Engineer: The target is an ABM domain-containing protein.

Target sequence: MTVGFVAFHYPGPEHFEEFVGRVRTACEFVRTRPACLTAECWVTADGEAVVTTGRFESAEALKAAFAAARDSGVITERDEREHRPREFFTLLSR

Starting minibinder sequence: SLSVEETVEEVEKLVKEGRGEDAKEAAKRFYREHDGEAEKQIKLMEFLLELNLEVAYFVALVFLRFLVEEGKYSKKKYEEYEKTYKETFRN

Predicted structure:
């Protein structure tokens, strides 16, 4: 069953563009993972958040892809450039 | 500024420590410091491919793609390395 994800990152304004570059690289890595259908990097129109969205063929593939990204160090659990906690949601199709 | 060889050693160490973003930043630093010196930039990226470490290979592909977009690296050659990456590491 296809699953989606969305994540919100809130980098400080002085780090914003650098953080976008970091998130784009993370998206590129996630796109290489088995069963990844999409992974995209966005910014909110008000300029406050960097957002990732994507879809995987299964929840297992989603979990494995993010584990690989963490193990490689292309994503981290925390980044000092963020001034608010991240938000991450796994999404189900309706 | 670091040589190609010193940068390869730094990237390799960082990748083996699970510090992929730091490894990418080290490669980016070399890439930026050698703007206009495509031969050195390519040399670094091809050495990183030769390490045969997934994250170093991925980092090299990121910068080789930029070089293709700049008209400084063969698109066909890049696509062959991209295919090799998928066949070697995506399991």
């Amino acid at each position: 069953m296809t699953v989606g994800f969305v994540a919100f990152h809130y980098p400080g304004p002085e780090h914003f563009e650098e953080f976008v570059g970091r998130v784009r690289t993370a998206c590129e890595f996630v796109r290489t993972r088995p069963a990844c259908l999409t992974a995209e990097c966005w910014v909110t129109a008000d300029g406050e958040a960097v957002v990732t969205t994507g879809r995987f063929e299964s929840a297992e593939a989603l979990k494995a892809a993010f584990a690989a990204a963490r193990d490689s160090g292309v994503i981290t659990e925390r980044d000092e450039r963020e001034h608010r906690p991240r938000e991450f949601f796994t999404l189900l199709s309706r | 500024s670091l040589s190609v060889e010193e940068t390869v050693e730094e990237v390799e160490k960082l990748v083996k420590e699970g510090r992929g973003e730091d490894a990418k930043e080290a490669a980016k630093r070399f890439y930026r410091e050698h703007d206009g010196e495509a031969e050195k930039q390519i040399k670094l990226m091809e050495f990183l491919l030769e390490l045969n470490l997934e994250v170093a290979y991925f980092v090299a592909l990121v910068f080789l793609r930029f070089l293709v977009e700049e008209g400084k690296y063969s698109k066909k050659k890049y696509e062959e390395y991209e295919k090799t990456y998928k066949e070697t590491f995506r399991n």

Analyst: All structures and changes in binding here are computed predictions, with no measurement to confirm them.

Engineer: What do E21Q in the binder's second helix and V55F in its fourth do?

Analyst: They are predicted to strengthen binding greatly. Like the glutamate, Q21 rests against target R22 and shares a backbone hydrogen bond with G73, but it adds hydrogen bonds to the backbones of target R22 and V74, and packs against V74. Binder V55 reaches only target S72, whereas the larger F55 also meets F29 and V74. A neutral amide and an aromatic ring plausibly suit this partly nonpolar patch, though their contributions cannot be separated. Both carry forward in the running best.

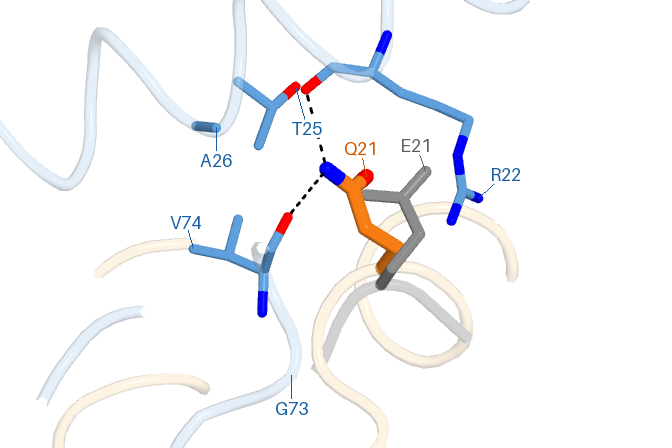
E21Q near target R22, G73 and V74, with the old side chain gray, the new one orange and target residues blue. Only one of the repeated predictions is pictured each time, with dashes for its possible hydrogen bonds; the discussion ignores those that don't recur across predictions.

Engineer: How about G20L in helix 2 with Y85D in helix 5?

Analyst: Predicted affinity decreases sharply. In the running best, binder G20 makes a backbone hydrogen bond with target S72, while Y85 lies against target T32 and hydrogen-bonds to R33. The variant cannot be placed reliably, so I can only infer that leucine crowds the backbone contact or that aspartate is too short to replace the ring.

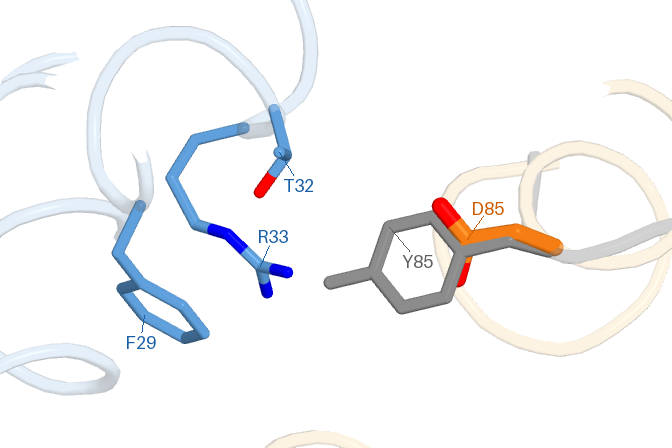
Y85D overlaid on the earlier pose, beside target F29, T32 and R33.

Engineer: And G20A with its neighbor Q21D?

Analyst: This pair is predicted to weaken binding greatly, and no dependable pose emerges. The original residues hold the target backbone at S72, G73, V74 and R22. Even a methyl group may be too much at binder position 20, and aspartate lacks glutamine's reach and its side-chain hydrogen bond donor.

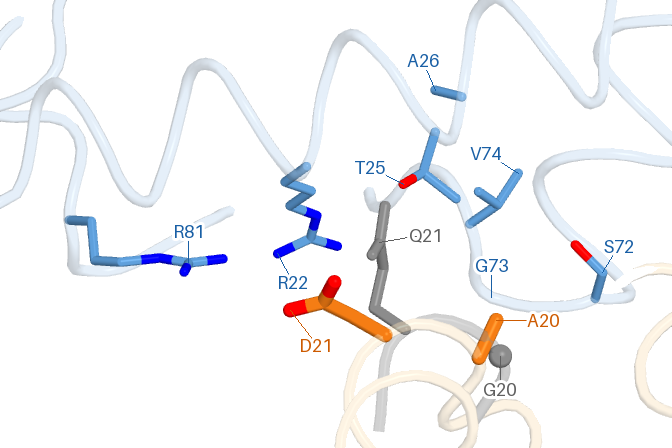
Q21D and G20A with target R22, S72, G73 and V74.

Engineer: What happens with R19P in the loop before helix 2, K24H within that helix, and R90I in helix 5?

Analyst: There is a large decrease in predicted affinity. Binder position 19 still only grazes target S72 and G73, and histidine keeps lysine's contact with target T25. I90 meets target P34, giving up arginine's packing and hydrogen bond at T32. That loss might matter, or proline might strain the loop, but the contacts single out no cause.

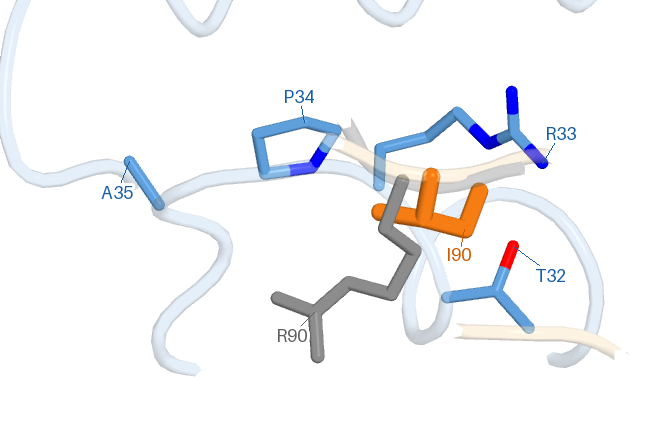
R90I beside target T32, R33 and P34.

Engineer: Suppose the substitutions are F55I and R90Y.

Analyst: Binding is predicted to weaken substantially. The new contacts are uncertain because the binder's placement is unresolved. Isoleucine may fail to span target F29, S72 and V74 as the phenyl ring does, and tyrosine may fit poorly where arginine bonds to the backbone of target T32.

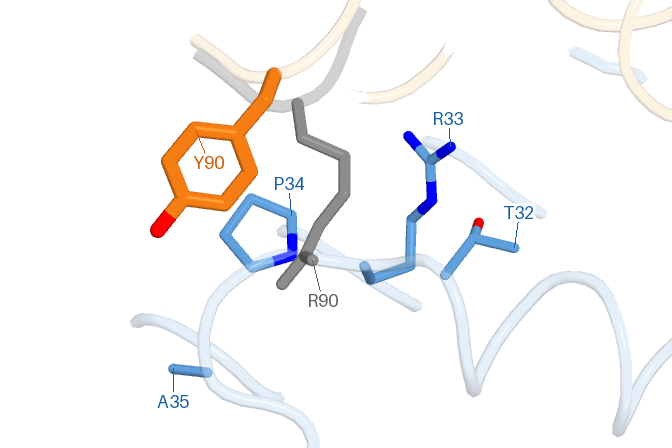
R90Y overlaid on the earlier pose, near target T32, R33 and P34.

Engineer: What about G20S, Q21D and K24Q, all in helix 2?

Analyst: Predicted affinity falls steeply, with no trustworthy model of the complex. These positions normally meet the target's S72 to V74 stretch along with R22 and T25. This design again replaces the glycine and introduces aspartate beside it, so both are suspects, but neither is tested alone.

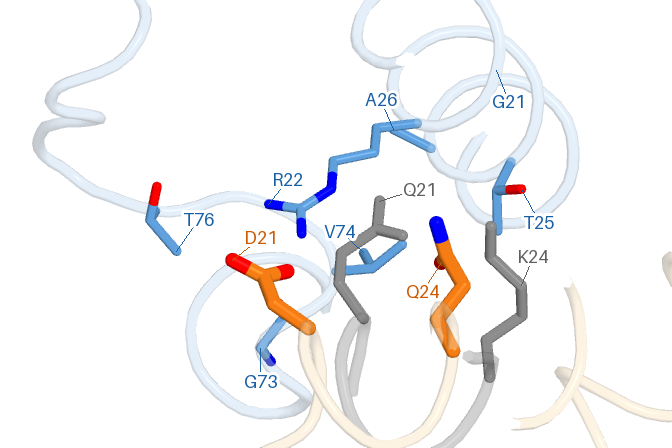
Q21D and K24Q with target R22, T25, G73 and V74.

Engineer: How does G20Y with K24T compare?

Analyst: It is predicted to weaken binding greatly, and the binder sits differently. The glycine's backbone bond to target S72 is gone, and Y20 lies against target E17 and E18. T24 keeps the contact with target T25 and adds a hydrogen bond to it. The shift suggests that the original arrangement has no room for a ring at binder position 20.

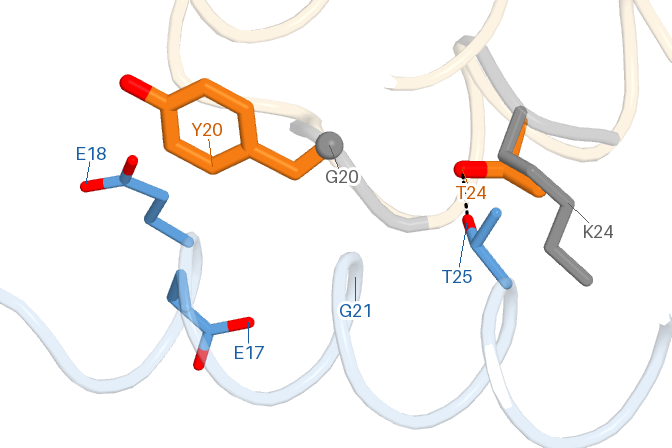
G20Y and K24T near target E17, E18 and T25, with the old binder overlaid on the new pose.

Engineer: Take R19I together with F58L in helix 4.

Analyst: Predicted affinity decreases by a wide margin. Binder R19 has little contact to lose, but F58 lies across target T25, E28, F29 and T32. Leucine probably covers that helical face less fully, although there is no reliable pose to check this against.

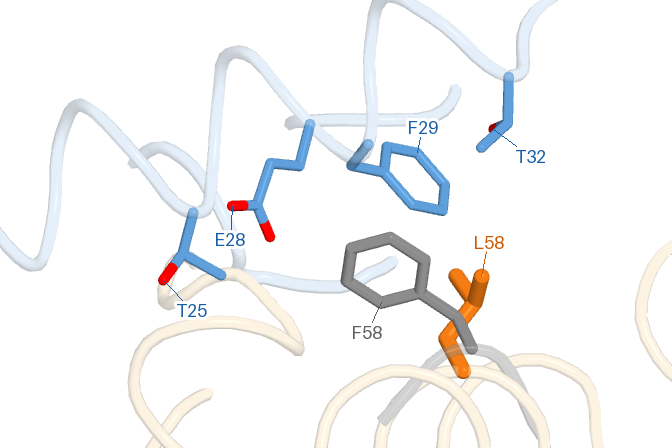
F58L overlaid on the earlier pose, against target T25, E28, F29 and T32.

Engineer: And F58S with V62S, one helical turn along?

Analyst: These are predicted to weaken binding severely, leaving the pose undetermined. Binder V62 only brushes target E28, so removal of the broad F58 contact is the likelier cause. A small polar serine offers little of the nonpolar surface that a phenyl ring can bury.

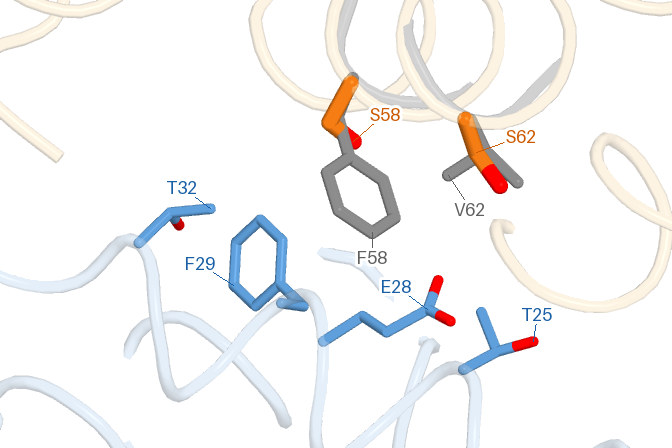
F58S and V62S overlaid on the earlier pose, facing target T25, E28, F29 and T32.

Engineer: What comes of combining G20Q, E54W and F58A?

Analyst: A large drop in predicted affinity, with no convincing placement. Binder E54, in helix 4, forms a salt bridge with target R33 that neutral tryptophan cannot make. The design also removes the F58 ring and adds bulk where glycine approaches target S72. Any of these could contribute.

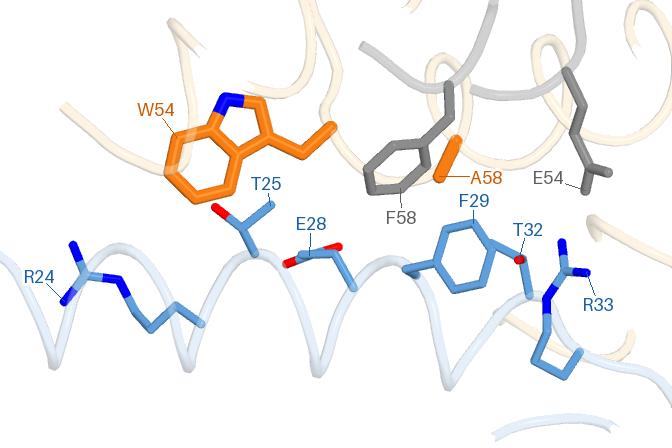
F58A and E54W with target E28, F29, T32 and R33.

Engineer: What about G18Y, in the binder's loop, with E54G?

Analyst: That design is predicted to weaken binding. Despite its size, Y18 only skims target D71, S72 and G73, as glycine does. G54 loses the salt bridge to target R33 and has no stable contact in its place. The missing charge pair is a reasonable explanation, though glycine may also loosen the helix.

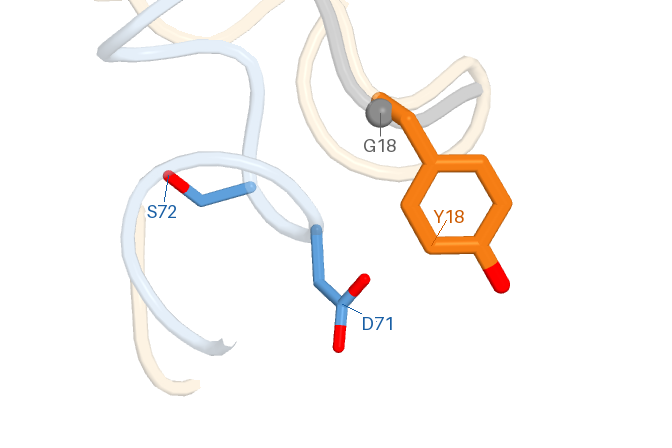
G18Y beside target D71 and S72.

Engineer: How do Q21V, K24M and F58Y fare?

Analyst: Predicted affinity decreases markedly, and the bound arrangement is unclear. Valine cannot supply glutamine's side-chain hydrogen bonds, methionine removes a charge beside target T25, and tyrosine adds a hydroxyl to the ring that meets target F29 and T32. Which matters most remains open.

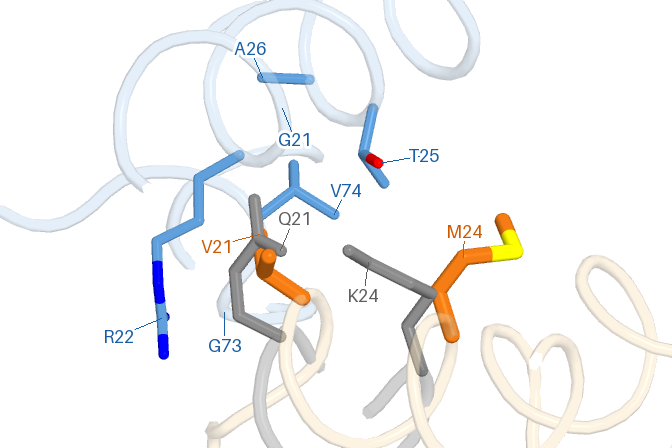
Q21V and K24M near target R22, T25, G73 and V74.

Engineer: And G18Q with R90V?

Analyst: Predicted affinity increases, and both substitutions join the running best. Where glycine hardly reaches the target, Q18 packs against target D71 and hydrogen-bonds to its backbone. V90 trades arginine's contacts with target T32 for packing against R33 and P34, where a compact nonpolar side chain may suit the proline ring. Isoleucine also reaches P34 in a design predicted to bind far more weakly, so that contact alone guarantees nothing.

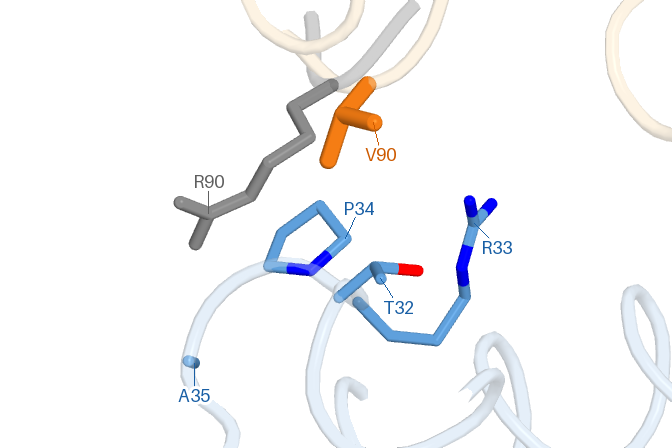
R90V beside target T32, R33 and P34.

Engineer: From there, what do Q18D and Q21I do?

Analyst: They are predicted to weaken binding greatly. Binder D18 loses the hydrogen bond and packing at target D71, whose like charge may repel it. I21 retains packing against target R22 and V74 and the backbone bond with G73, but loses the hydrogen bonds to R22 and V74. The lost polar contacts at both sites offer a plausible explanation.

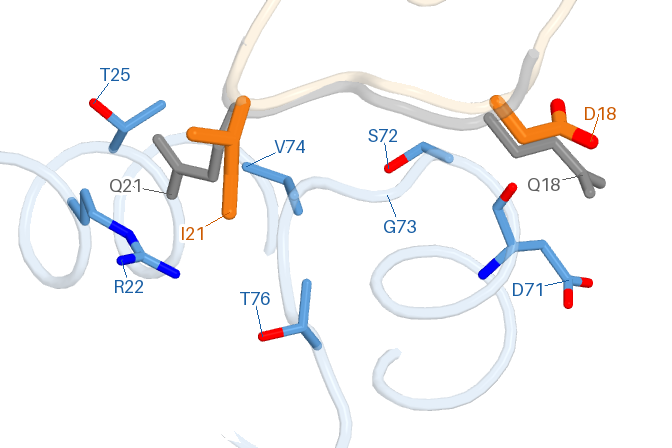
Q21I and Q18D with target R22, D71, G73 and V74.

Engineer: Consider Q18K and K24F, plus F47K in helix 3.

Analyst: Binding is predicted to strengthen, making this the running best. K18 replaces glutamine's contacts with a salt bridge to target D71. F24 stays against target T25, though without the hydrogen bond that K24 makes in the previous running best. Binder position 47 has no persistent target contact before or after. Charge pairing or the ring's broader surface could help, but no substitution is isolated.

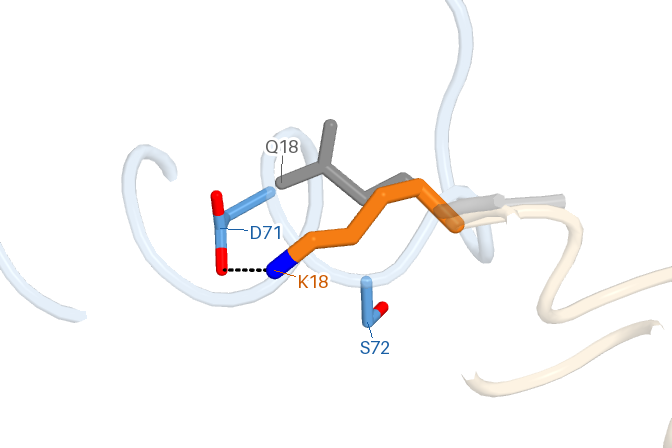
Q18K beside target D71 and S72.

Engineer: What is the effect of G20N with F24M?

Analyst: Predicted affinity decreases sharply. N20 still hydrogen-bonds to the backbone of target S72, and M24 still meets target T25. However, binder K18 loses its salt bridge to target D71, Q21 loses its bonds to target R22 and G73, and binder R65 comes near the like-charged target R31. A side chain at position 20 may push the surrounding interface out of register.

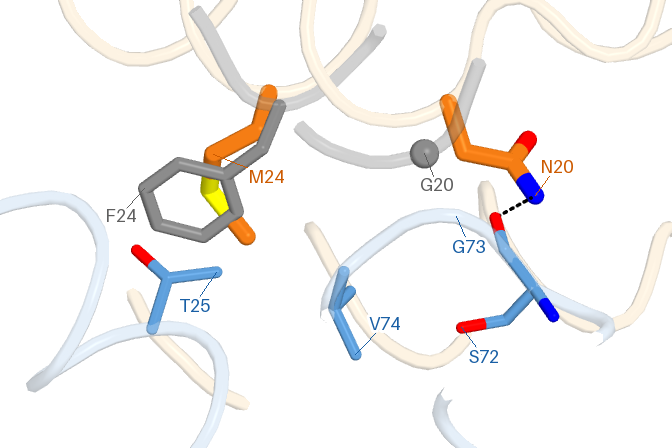
G20N and F24M near target T25, S72 and G73.

Engineer: How about K18G and Q21S?

Analyst: Predicted affinity is essentially unchanged, so the running best stays. The salt bridge to target D71 disappears. S21 lacks glutamine's bonds to the backbones of target R22 and V74, but makes its own hydrogen bond to R22 and keeps the G73 bond and V74 packing. Binder D22 also gains a salt bridge with target R22, which may help offset the losses.

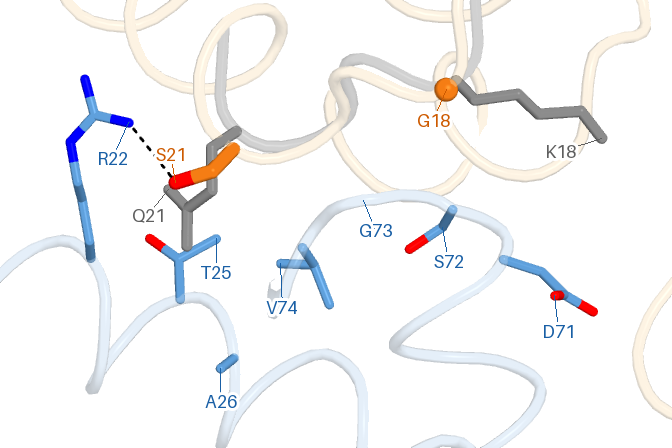
Q21S and K18G with target R22, D71, G73 and V74.

Engineer: And R19E, Q21F and F55Y?

Analyst: Together they are predicted to weaken binding greatly. E19 remains at the fringe, Y55 keeps the contacts with target F29, S72 and V74, and binder K18 gains packing against target D71. F21 retains the target R22 packing and G73 bond, but loses the other hydrogen bonds and the V74 contact. That is the clearest loss, though the added hydroxyl or reversed charge could also cost something.

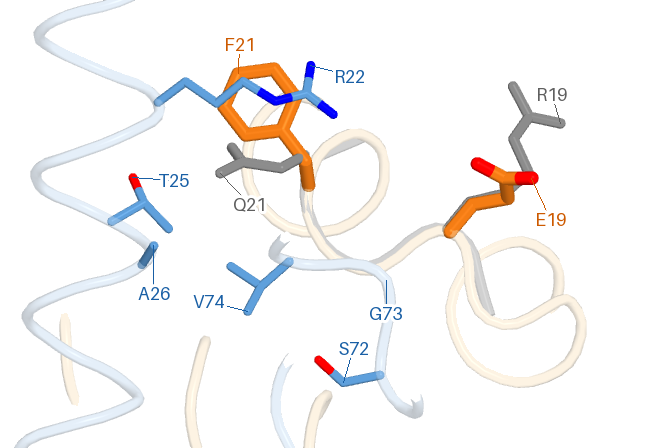
Q21F and R19E near target R22, S72, G73 and V74.

Engineer: Which design is best overall?

Analyst: The one carrying G18K, E21Q, K24F, F47K, V55F and R90V relative to the start. Its predicted affinity is far higher, and its interface is modelled with confidence.

Final sequence: SLSVEETVEEVEKLVKEKRGQDAFEAAKRFYREHDGEAEKQIKLMEKLLELNLEFAYFVALVFLRFLVEEGKYSKKKYEEYEKTYKETFVN

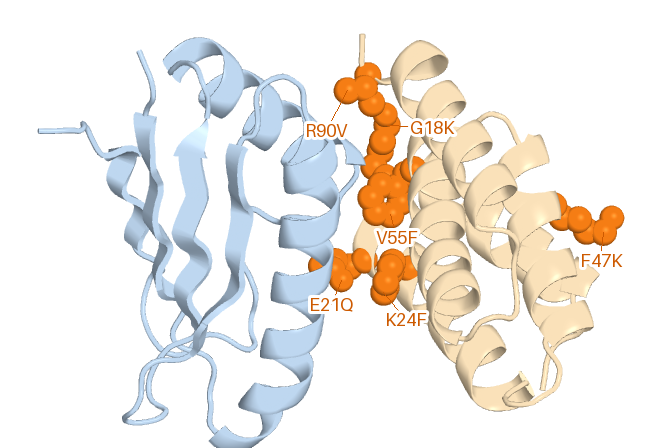
The whole final complex, with the target pale blue, the binder pale orange and side chains that differ from the start as orange spheres.

Engineer: What does this target want from a binder?

Analyst: The predictions favor glycine at binder position 20, close against target S72, and a neutral hydrogen-bonding residue at 21, glutamine or perhaps serine, beside target R22, G73 and V74. They favor phenylalanines at 55 and 58, both meeting target F29, with the first reaching V74 and the second T32.

Around that center, the favored design pairs binder K18, E54 and R65 with target D71, R33 and E28 respectively, though the first pair appears replaceable and R65 is never varied. Binder F24 covers target T25, Y85 engages target T32 and R33, and V90 rests against target R33 and P34.

The predictions argue against any side chain at binder position 20, acidic or purely nonpolar residues at 21, aspartate at 18, smaller replacements for the rings at 55, 58 and 85, and loss of the charge at 54. Since every design changes several residues together, each of these preferences is an inference.